Mutating a minibinder against a Chloroflexota nucleotidyltransferase

The surface this binder covers is a helical patch on a nucleotidyltransferase from a Chloroflexota bacterium. A tyrosine, a phenylalanine and an alanine offer nonpolar packing, while nearby arginines and a lysine supply positive charge. The binder is a helical protein of 71 residues. All structures here, and all judgments of whether a mutation strengthens, weakens or preserves binding, are computed rather than measured.

Target sequence: MVESIDDRLNLARELLQVARDEFAKAEEAKGRAAVIGLRNACGKGWLAALEATNWYFLMQGVSESQLPENDRGRKYFAAQYMDRSMRRAYLEMRETFHIDGYYDASVDFDDMPRHFSELEEYIDAMEESGRNGSG

Starting binder: MTREEIVEILREKAEETLDEENREEILAILELKLKFGGTVQTLINMVEDDFEKEEVEEFIEKLEELKEELQ

The binder meets the target with helix 2, helix 3 and the loop between them. Each step mutates the incumbent, meaning the best design so far, and is compared with it.

We begin with L32I in binder helix 2, where the leucine rests against target R72 and Y76. With this mutation, the binder is predicted to bind far less tightly, and no reliable bound arrangement emerges. Isoleucine is just as hydrophobic but branches closer to the backbone, which suggests that shape matters here. The starting design remains the incumbent.

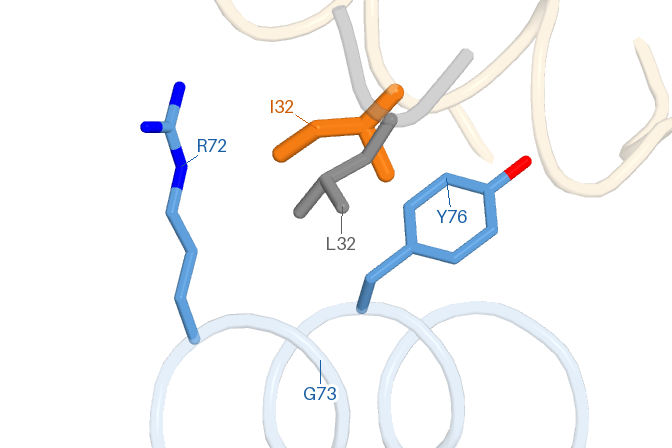
Binder mutation L32I, with the old side chain in gray, the new one in orange, and target R72, G73 and Y76 in blue. Dashes in these pictures mark polar contacts in a single prediction; the discussion ignores those that don't recur across predictions.

F36L, a turn further along helix 2, replaces a ring that touches target Y76 and F77. It is expected to lower affinity sharply, and the binder's placement becomes uncertain. Leucine probably lacks the reach and flat face that suit these aromatic neighbours, so F36 stays.

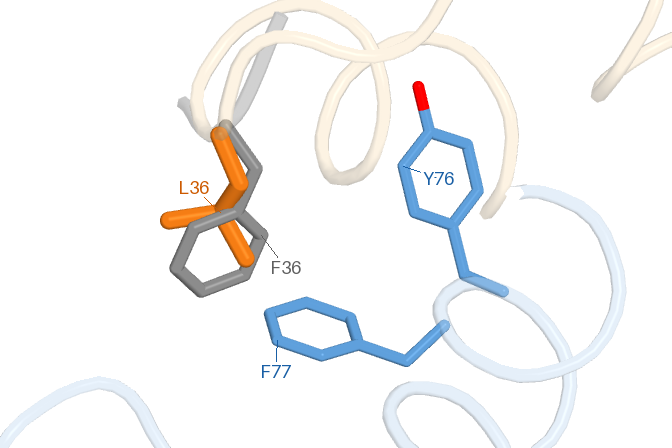
F36L laid onto the earlier design's pose, beside target Y76 and F77.

M46Q changes a helix 3 methionine that lies against target K75 and Y76. The variant is predicted to associate far less readily than the incumbent and is discarded. No dependable complex is available to inspect, but a polar amide is plausibly a poor substitute for methionine against a tyrosine ring and the hydrocarbon stem of a lysine.

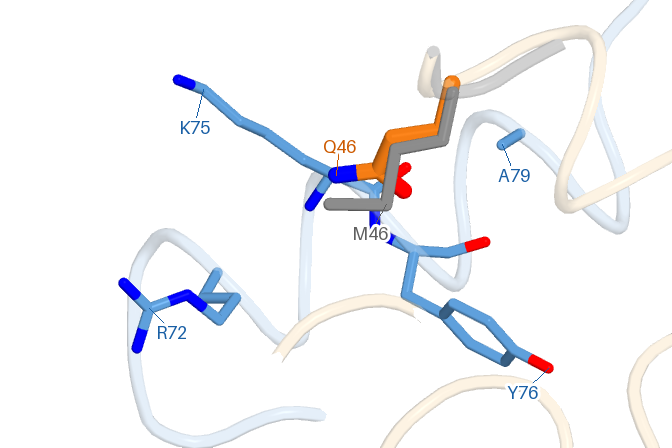
M46Q superimposed on the earlier pose, with target R72, K75, Y76 and A79.

D49E and D50A come together in helix 3, where the aspartates form salt bridges with target R87 and K75, respectively. With both mutations, modelled binding is much weaker and has no settled geometry, so neither is kept. Lengthening one acid and removing the other may disrupt the charge pairing, though their effects cannot be separated.

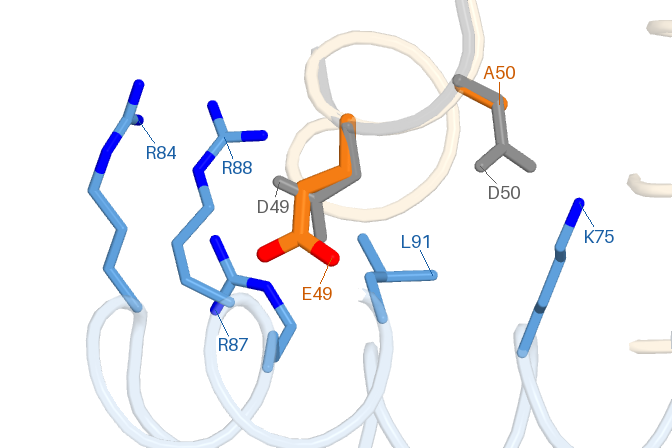
D49E and D50A laid onto the earlier pose, near target K75, R84 and R87.

The next step pairs G38N with N45D. The binder's loop glycine only grazes target Y76 and Q80, while N45 in helix 3 hydrogen bonds to the backbone of target A79 and lies against A79 and R87. The pair is expected to lower affinity greatly, yields no trustworthy complex, and is dropped. Aspartate cannot donate a hydrogen bond as asparagine does, but losing glycine's flexibility could also be responsible.

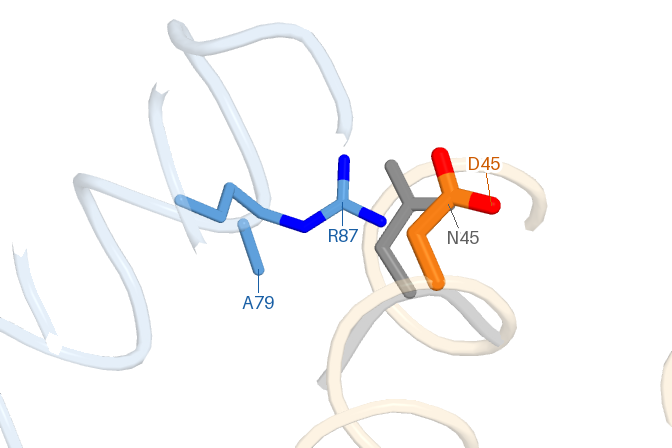
N45D superimposed on the earlier pose, with target A79 and R87.

L27F in helix 2 and I60M in helix 4 alter residues with no lasting target contact. This variant is predicted to associate more readily than the incumbent and takes its place. Neither new side chain engages the target, although binder E48 gains a salt bridge to target R87. Altered packing within the binder might adjust how its helices are presented, but neither mutation can be credited alone.

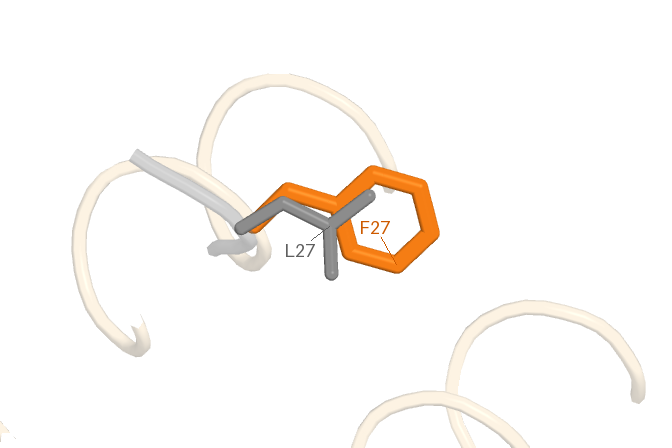
L27F, with no target residue close enough to be drawn.

On that background, K33F replaces a helix 2 lysine that only brushes target Y76. With K33F, the binder is predicted to bind more tightly, and the mutation is carried forward. The new ring also makes only glancing contact with Y76. Elsewhere, binder M46 gains packing against target A79, while binder F36 loses its packing against Y76. The benefit may therefore be indirect, perhaps a small change in how the binder sits.

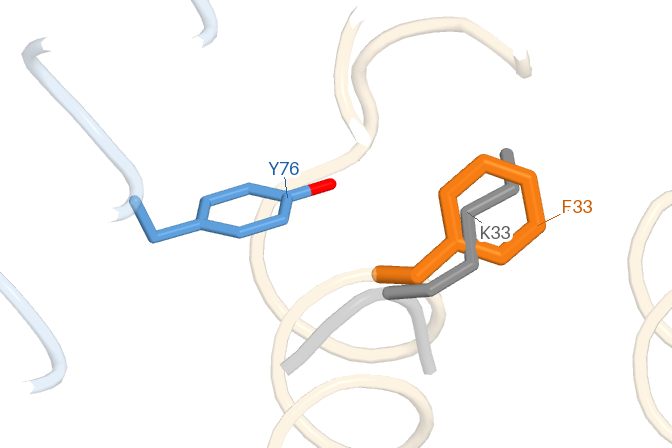
K33F beside target Y76.

K13E reverses a charge in helix 1, at a position outside the interface. It is expected to leave affinity essentially intact. The glutamate finds no target partner either, so it is probably too remote to benefit from the basic patch. The incumbent keeps K13.

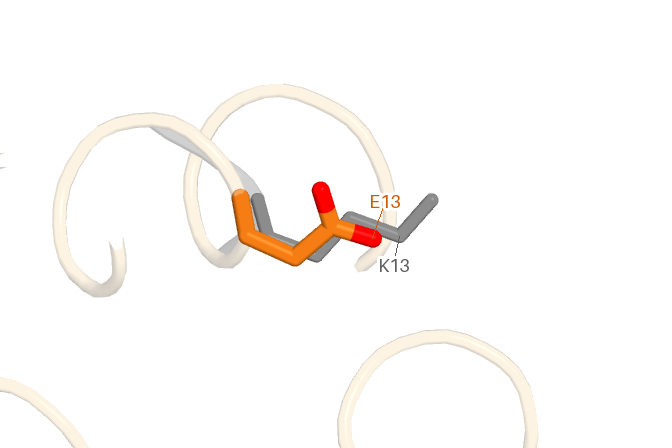
K13E, with no target residue within drawing distance.

V7A and M46E are tried together. V7 in helix 1 makes no regular target contact, whereas M46 now touches target K75, Y76 and A79. The variant is modelled as associating less readily and is set aside. E46 forms a salt bridge with K75, hydrogen bonds to the Y76 backbone and still packs against Y76 and A79, but binder A28 loses contact with target R72. Partly burying a charge may cost more than the new bonds repay, or V7A may loosen the fold.

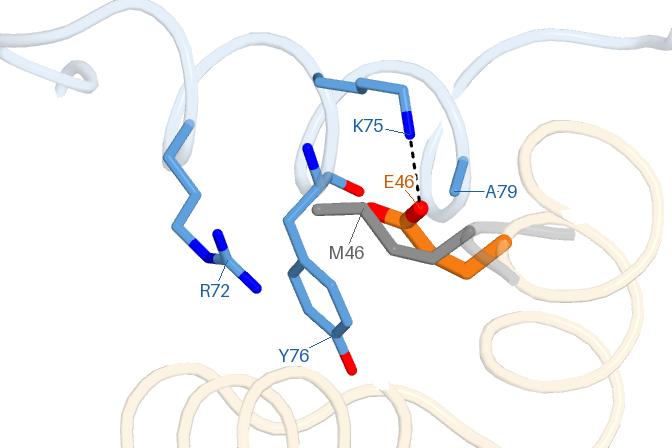
M46E among target R72, K75, Y76 and A79.

E57K reverses a charge in helix 4, where the glutamate has no persistent target partner. With E57K, the binder is predicted to bind about as tightly as before. The lysine also stays clear of the interface, which likely explains the indifference, and the incumbent stands.

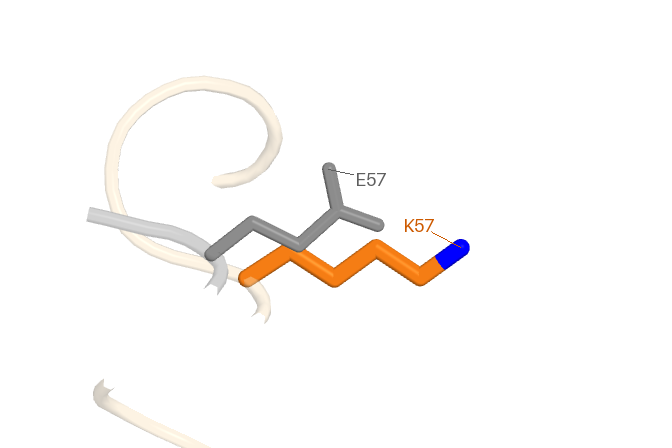
E57K, with no target residue near enough to show.

E25Y replaces the helix 2 glutamate that forms a salt bridge with target R72. It is expected to lower affinity. The tyrosine lies against R72, and binder F36 regains target Y76 while binder M46 loses target A79. A ring against the arginine seems a poor exchange for an opposite charge, and E25 is retained.

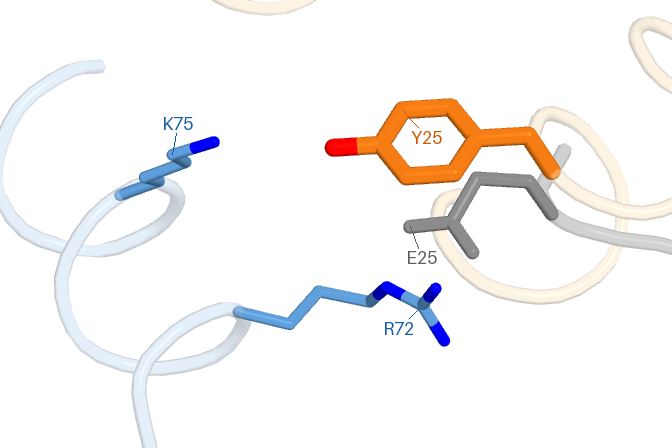
E25Y beside target R72 and K75.

L32W and G37L change the leucine that contacts target R72 and Y76 and the loop glycine whose backbone hydrogen bonds to Y76. The variant is predicted to associate far less readily, cannot be placed with confidence, and is rejected. Tryptophan may crowd the interface, and leucine may resist a loop conformation open to glycine, but this step cannot distinguish the two.

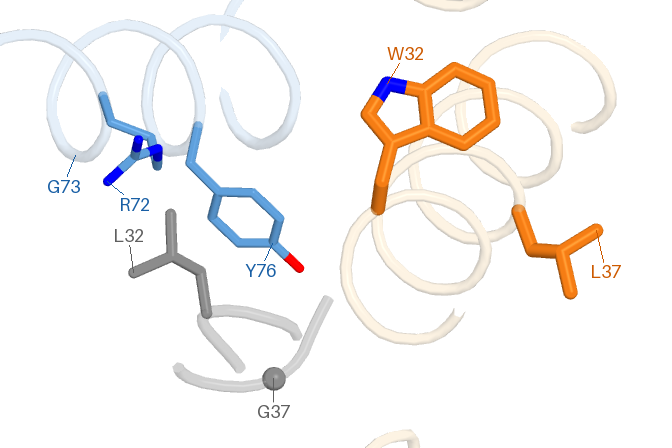
L32W and G37L laid onto the earlier pose, with target R72, G73 and Y76.

E25Y returns, now with E48I in helix 3. The original glutamates pair with target R72 and R84, respectively. With these mutations, computed binding is weaker, so the incumbent holds. Y25 merely skims R72 and K75, and I48 hardly reaches R84. Binder D49 also loses target L91, while binder F36 regains target Y76. The missing salt bridges are the likely cause, although E25Y is unfavourable alone and the share due to E48I is unclear.

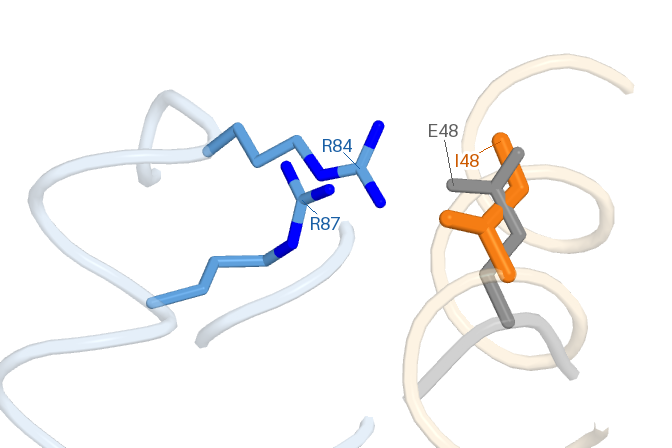
E48I near target R84 and R87.

E55D shortens a helix 4 acid that has no stable contact with the target. It is expected to leave affinity about the same and is not adopted. The aspartate remains off the interface, and binder F36 again picks up target Y76, a contact that seems to come and go without deciding the outcome.

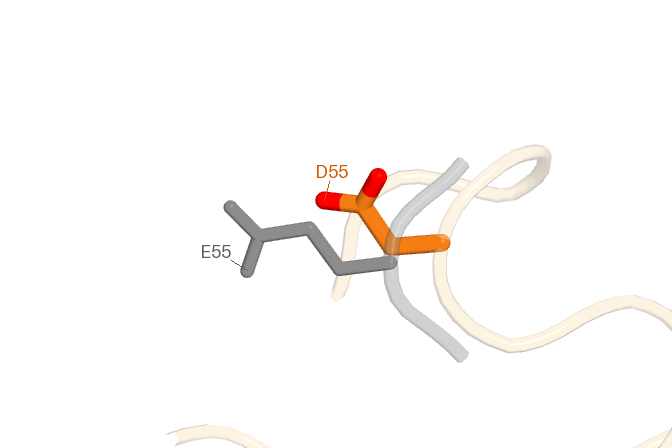
E55D, with no target residue close enough to appear.

D50E lengthens the helix 3 acid that lies against target K75 and forms a salt bridge with it. The variant is predicted to associate about as readily as the incumbent. Glutamate preserves both interactions, probably because the flexible lysine accommodates either length, and binder F36 regains target Y76. With no clear gain, D50 stays.

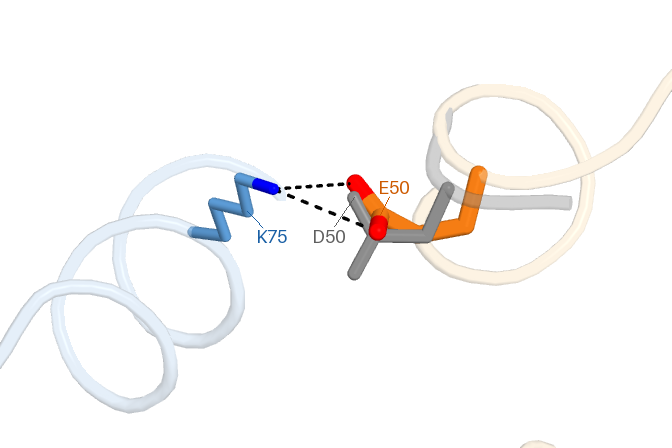
D50E beside target K75.

A28P and D49H affect both contact helices. A28 sits against target R72, while D49 pairs with target R87 and touches L91. With these mutations, the binder is predicted to bind far less tightly and has no well-defined position, so both are discarded. Proline may distort helix 2, and histidine gives up the negative charge facing R87. Either could account for the loss.

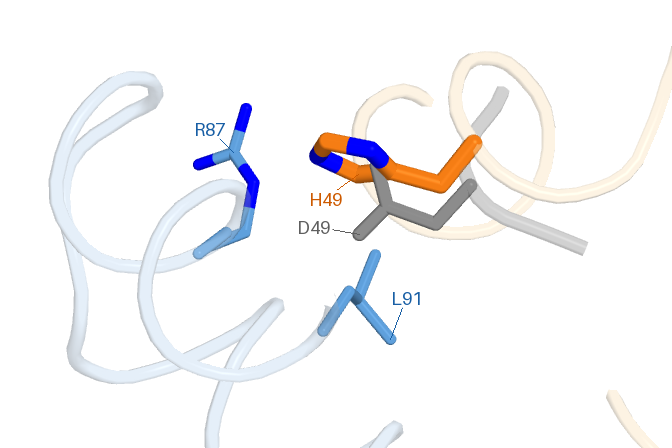
D49H near target R87 and L91.

L32W is now tried alone, again replacing the leucine against target R72 and Y76. It is expected to lower affinity greatly and is not kept. The tryptophan retains both neighbours and also reaches target G73, so lost contacts at this position do not explain the result. Taken with L32I, it suggests a site fitted to leucine, tolerating neither different branching nor extra bulk.

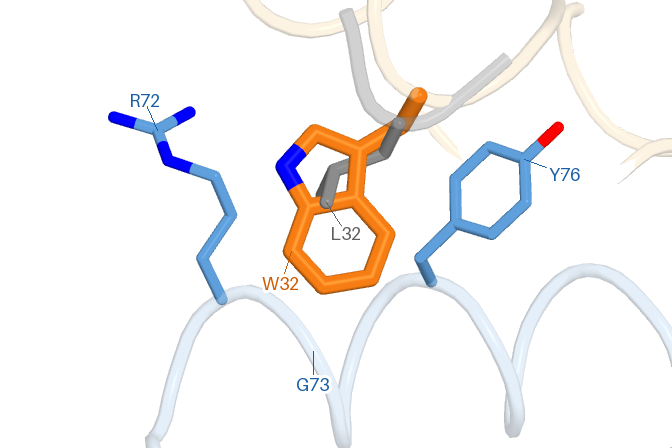
L32W among target R72, G73 and Y76.

A28Y puts a large ring in place of the helix 2 alanine touching target R72. The variant is predicted to associate less readily, leaving the incumbent in place. Tyrosine still contacts R72, but binder L32 no longer does, while binder F36 regains target Y76. The larger side chain may draw or push the arginine away from the leucine.

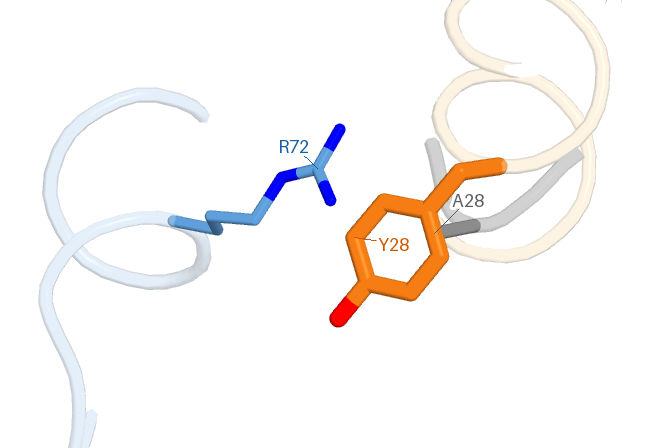
A28Y beside target R72.

The best design overall carries L27F, K33F and I60M, and is predicted to bind far better than the starting design, with a confidently modelled interface.

Final binder: MTREEIVEILREKAEETLDEENREEIFAILELFLKFGGTVQTLINMVEDDFEKEEVEEFMEKLEELKEELQ

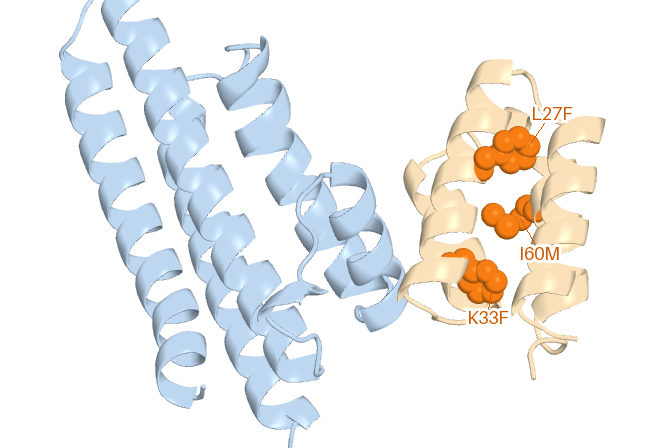
The whole final complex, with the target in pale blue, the binder in pale orange, and the side chains changed by L27F, K33F and I60M as orange spheres.

Against this target, the predictions favour a closely fitted, largely nonpolar centre around target Y76, F77 and A79. On the binder, that means leucine at 32, phenylalanine at 36, methionine at 46 and a small residue at 28. In the final complex, binder I29 and T42 add packing, while the G37 backbone and N45 supply hydrogen bonds, though none of these is tested alone.

Around that centre, the predictions favour acids facing the target's basic residues: binder E25 with R72, E48 with R84, D49 with R87, and either aspartate or glutamate at 50 with K75. They disfavour removing these charges, reshaping L32, enlarging A28 or making position 46 polar, with the evidence at 48 and 49 coming only from paired mutations. The remote charge reversals make little difference. The predicted gains come from keeping the main contact residues and changing those beside or behind them, with phenylalanine at 33 and the combination of F27 and M60.